Designing an antibody Fv against a bacterial nucleoside phosphorylase

The target is the pyrimidine/purine nucleoside phosphorylase of Acinetobacter baylyi. The site is a stretch of strands and adjoining loops where aromatic and other hydrophobic side chains lie among charged ones.

Target sequence: MSSAQFDHVTVIKKSNVYFGGLCISHTVQFEDGTKKTLGVILPTEQPLTFETHVPERMEIISGECRVKIADSTESELFRAGQSFYVPGNSLFKIETDEVLDYVCHLEG

Starting Fv: VH: EVQLVESGGGLVKPGGSLRLSCAASGFTFSKYKMHWVRQTPEKRLEWVATIFGNGGFTYFPDSVKGRFTISRDNAKNSLYLQMNSLRAEDTAVYYCARTLPGPPDGPGYGLDVWGQGTTVTVSS VL: DIVMTQTPLSLSVTPGQPASISCKSSQRFLQFNDYYLLNWYLQKPGQSPQLLIYYASNRDSGVPDRFSGSGSGTDFTLKISRVEAEDVGVYYCMQTLFDPLTFGGGTKVEIK

Numbering is sequential along each chain. Binder residues are marked VH or VL, and unmarked ones belong to the target. All structures and outcomes here are computed, and no experiment confirms them.

At the start, VL surrounds V17 to G20 and forms salt bridges with K14 and K93, while VH meets E51, A70, D71, S90 and L91. Each design is made from, and compared with, the best so far, called the parent.

What does VL N33I do? This CDR-L1 asparagine rests against N16 and Y18 and hydrogen-bonds to the V17 backbone through both its backbone and its side chain.

Result: The predicted effect is negative, and the parent stays. No reliable pose emerges, but isoleucine, which branches close to the backbone, may crowd the pairing with V17.

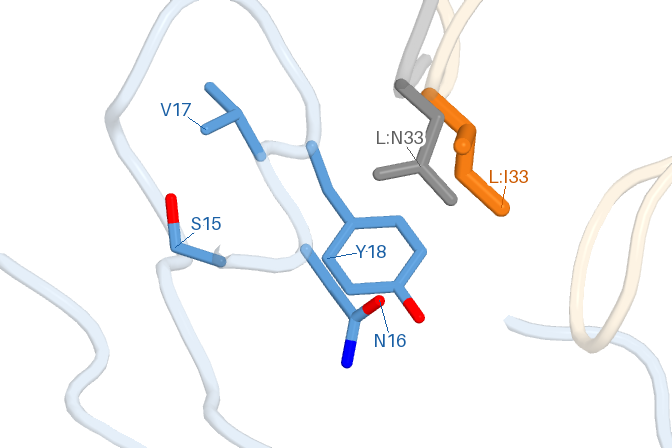
VL N33I, old side chain gray and new orange, with target N16, V17 and Y18 in blue. Dashes in these pictures mark polar contacts in a single prediction; the text goes by what most predictions agree on, which may be fewer bonds.

How does VL F98I fare? The phenylalanine, in CDR-L3, lies against F19.

Result: This design is far inferior by the score and is dropped. The complex cannot be modelled with confidence, so it is only an inference that F19 needs a flat ring beside it.

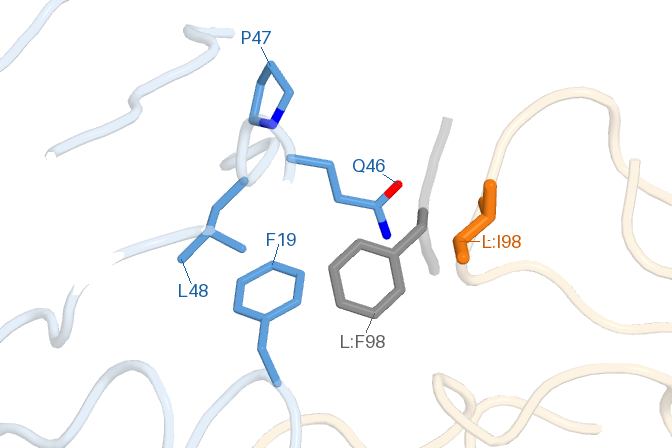
VL F98I with target F19, Q46, P47 and L48.

What about VL N33Y, replacing the same asparagine beside N16, V17 and Y18?

Result: Predicted binding is about unchanged, so the parent stays. Tyrosine keeps the packing and the backbone bond to V17, which suggests that the side-chain hydrogen bond is dispensable.

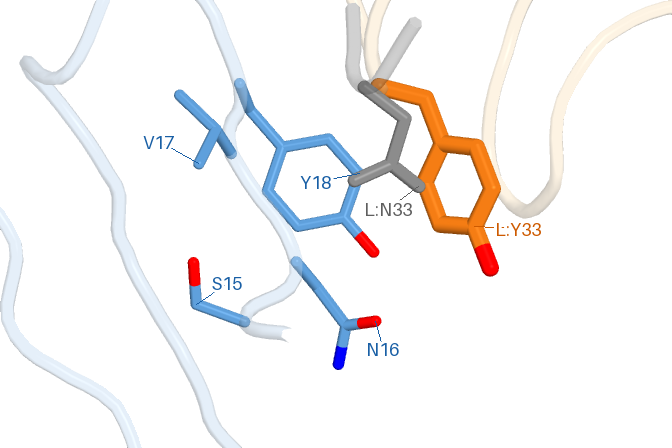
VL N33Y with target N16, V17 and Y18.

What happens with VH Y59I, where a CDR-H2 tyrosine leans on L91?

Result: The design is about level with the parent, which is retained. Isoleucine only grazes L91, while CDR-H3 gains contacts with T49 and E51 that may compensate.

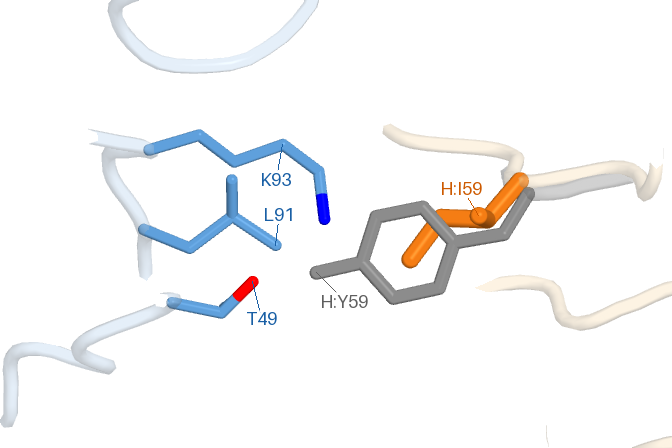
VH Y59I with target T49, L91 and K93.

What comes of combining VH G53A, VH P107A and VL F32Y? The CDR-H2 glycine has no lasting contact, the CDR-H3 proline brushes E51, and the CDR-L1 phenylalanine sits against Y18 and F19.

Result: The set is predicted to diminish binding and is discarded. There is no dependable pose, and no single mutation can be blamed.

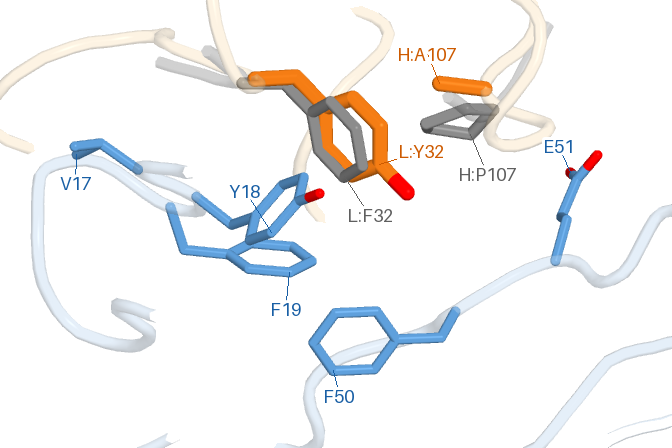
VL F32Y and VH P107A with target Y18, F19, F50 and E51.

What does VH F57T change? This CDR-H2 ring covers A70, D71 and S90.

Result: The mutation is predicted to boost binding and is carried forward. Threonine still touches A70 and S90 and adds a hydrogen bond to S90. A small hydroxyl-bearing side chain probably suits this fairly polar patch better than a bulky ring.

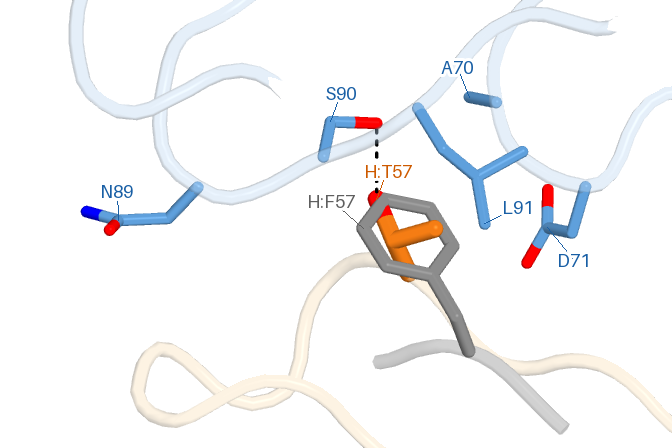
VH F57T with target A70, D71 and S90.

How do VH D105R and VL F32Y fare together? The CDR-H3 aspartate has no stable partner, and the phenylalanine now touches Y18, F19 and F50.

Result: Slightly superior by the score, this becomes the parent. Arginine lies against F50 and forms a salt bridge with E56, tyrosine keeps Y18 and F19, and the VH P103 backbone gains a hydrogen bond to H53. Reversing the charge near acidic E56 is a plausible cause, though neither mutation is tested alone.

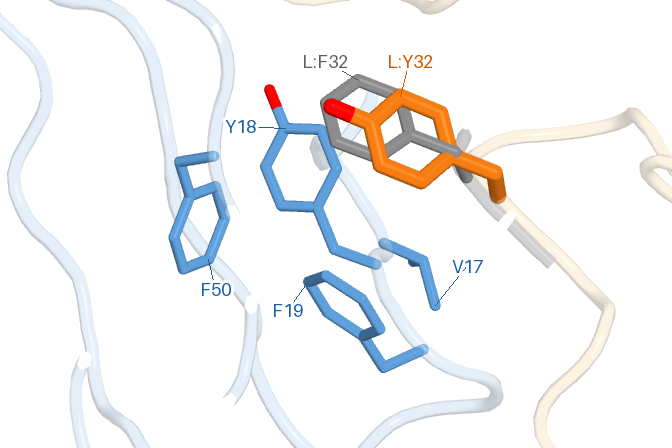
VL F32Y with target Y18, F19 and F50.

What follows from VH P103G, at the CDR-H3 proline whose backbone bonds to H53?

Result: The predicted effect is negative, and proline stays. The H53 bond survives and new contacts appear elsewhere, but some packing on S90, L91 and F19 is lost. Glycine may leave the loop too flexible.

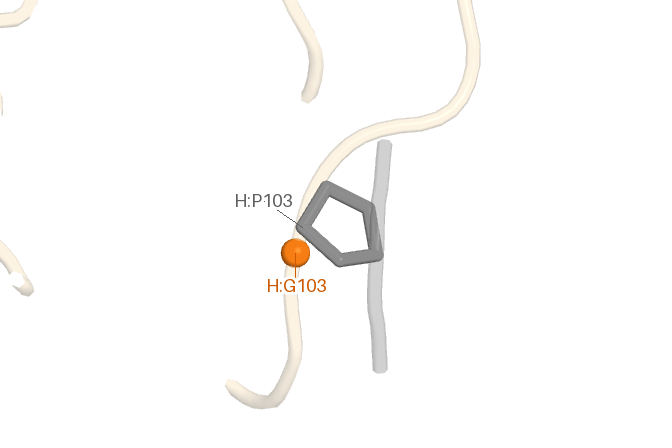
Close-up of VH P103G.

What of VH F52Q, VH R105K and VL F29I? The CDR-H2 phenylalanine spans E51, N89, S90 and L91, the arginine meets F50 and E56, and the CDR-L1 phenylalanine now has no regular contact.

Result: The design is inferior by the score and is set aside. Lysine preserves the F50 contact and the salt bridge, isoleucine stays off the target, and glutamine reaches only N89. Losing the broad ring at VH 52 is a likely but unproven cause.

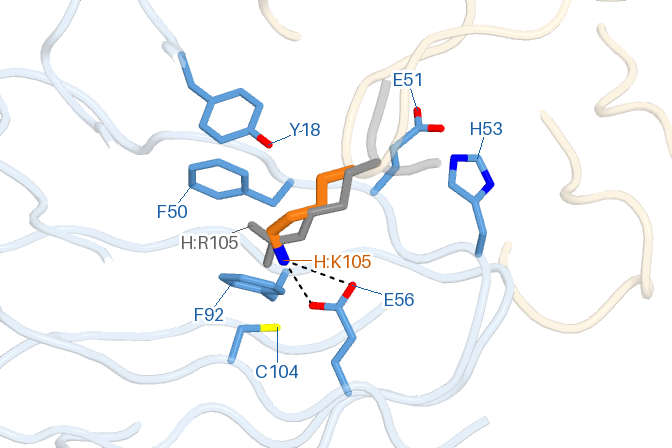
VH R105K with target F50, E51 and E56.

How do VH P103L, VL F29L and VL F98Y perform? The proline bonds to H53, VL F29 has no settled partner, and VL F98 touches F19 and Q46.

Result: They are predicted to diminish binding slightly, so the parent stands. Neither leucine engages the target, and tyrosine keeps both contacts. The loss of the H53 bond and of a backbone bond between VL Q31 and G20 may contribute.

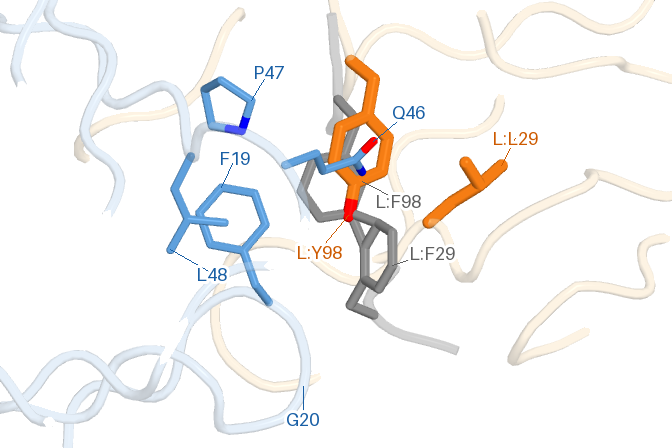
VL F98Y and VL F29L with target F19, G20 and Q46.

What happens with VH P103E, VH G106E and VL L101Y? In CDR-H3 the proline bonds to H53 and the glycine grazes it, while the CDR-L3 leucine makes no persistent contact.

Result: The predicted effect is slightly positive, and all three are carried forward. Both glutamates skim H53, VH E106 and the tyrosine skim E51, and VH N54 settles against N89. These modest changes do not clearly explain the gain.

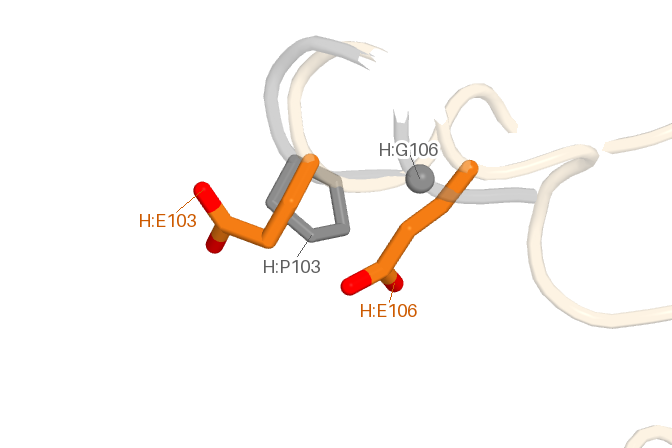
Close-up of VH G106E and VH P103E.

What do VH G55P and VH G56S do in CDR-H2? The first glycine has no lasting contact, and the second brushes D71.

Result: The predicted effect is roughly neutral, and the parent is kept. The new residues engage the target as little as the old ones, which may be why they are tolerated.

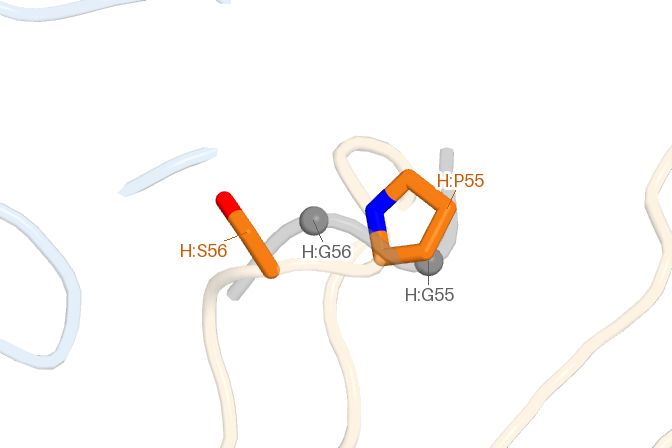
Close-up of VH G56S and VH G55P.

How about VH K33R with VL L30Y? The CDR-H1 lysine forms a salt bridge with E51, and the CDR-L1 leucine rests on F19 and G20.

Result: The pair is predicted to diminish binding and is not kept. Arginine holds the salt bridge and tyrosine adds L22, but other residues lose packing on E51, F50 and F19. The larger side chains may displace their neighbours.

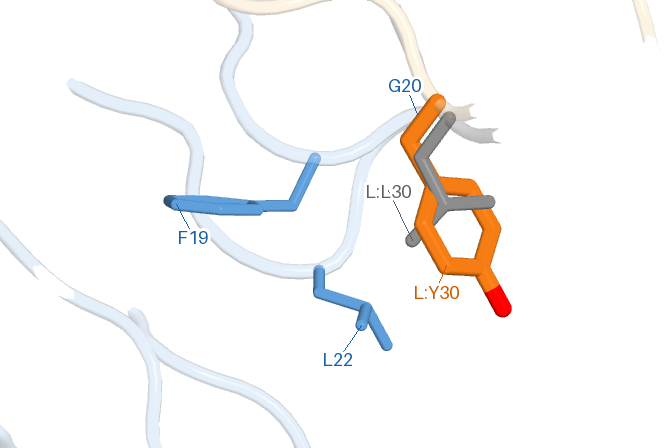
VL L30Y with target F19, G20 and L22.

What is the effect of VH R105G, VL Y32F and VL F98Y? The arginine meets Y18, F50 and E56, the tyrosine Y18 and F19, and the phenylalanine F19 and Q46.

Result: By the score the design is inferior, leaving the parent in place. Glycine bonds to H53 through its backbone but gives up the salt bridge and packing. VL F32 picks up F50, and VL Y98 loses F19. The losses at either VH 105 or VL 98 could be responsible.

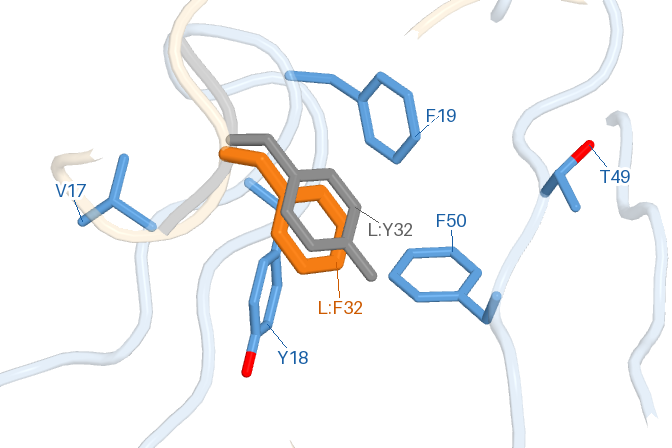
VL Y32F with target Y18, F19 and F50.

What does VL F98Y do alone, at the ring touching F19 and Q46?

Result: The predicted effect is negative, and phenylalanine stays. Tyrosine keeps both contacts, although VH R105 slips off F50. The contacts offer little explanation, but the added hydroxyl may be poorly accommodated.

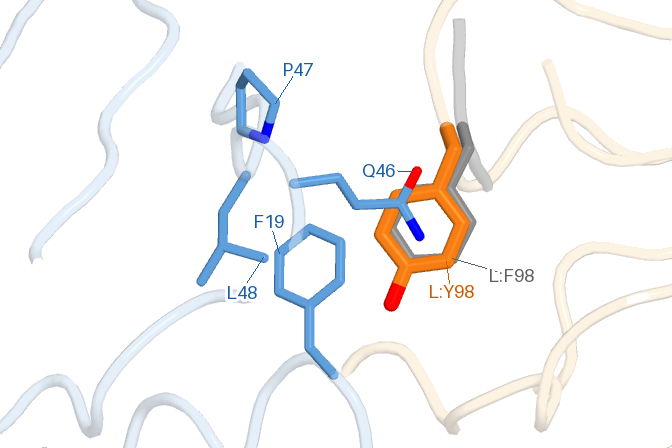
VL F98Y with target F19, Q46, P47 and L48.

The best design overall carries VH F57T, VH P103E, VH D105R, VH G106E, VL F32Y and VL L101Y. It is far superior to the start by the score, and its interface is predicted with moderate confidence.

Final Fv: VH: EVQLVESGGGLVKPGGSLRLSCAASGFTFSKYKMHWVRQTPEKRLEWVATIFGNGGTTYFPDSVKGRFTISRDNAKNSLYLQMNSLRAEDTAVYYCARTLPGEPREPGYGLDVWGQGTTVTVSS VL: DIVMTQTPLSLSVTPGQPASISCKSSQRFLQYNDYYLLNWYLQKPGQSPQLLIYYASNRDSGVPDRFSGSGSGTDFTLKISRVEAEDVGVYYCMQTLFDPYTFGGGTKVEIK

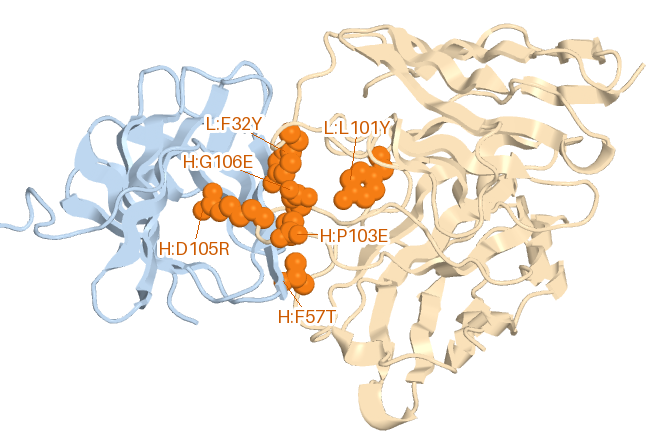
The final complex, target pale blue and binder pale orange, with side chains that differ from the start as orange spheres.

What does this target want from a binder? The predictions favor a hydrophobic and aromatic cluster around Y18 and F19, supplied by VL L30, VL Y32, VL L97 and VL F98, with backbone pairing from VL Q31 and VL N33. On the VH side they favor a broad ring at VH 52 over E51 and N89 to L91, and a small hydrogen-bonding residue at VH 57 beside S90. Complementary charges complete the modelled interface: VH K33 with E51, VH R105 with E56, VL D34 with K14, and VL D99 with K93.

The predictions disfavor isoleucine or tyrosine at VL 98, isoleucine at VL 33 and glycine at VH 103. With less certainty, because the mutations come in groups, they also argue against removing the VH 52 ring, stripping the VH 105 side chain, or enlarging VH 33 and VL 30 together.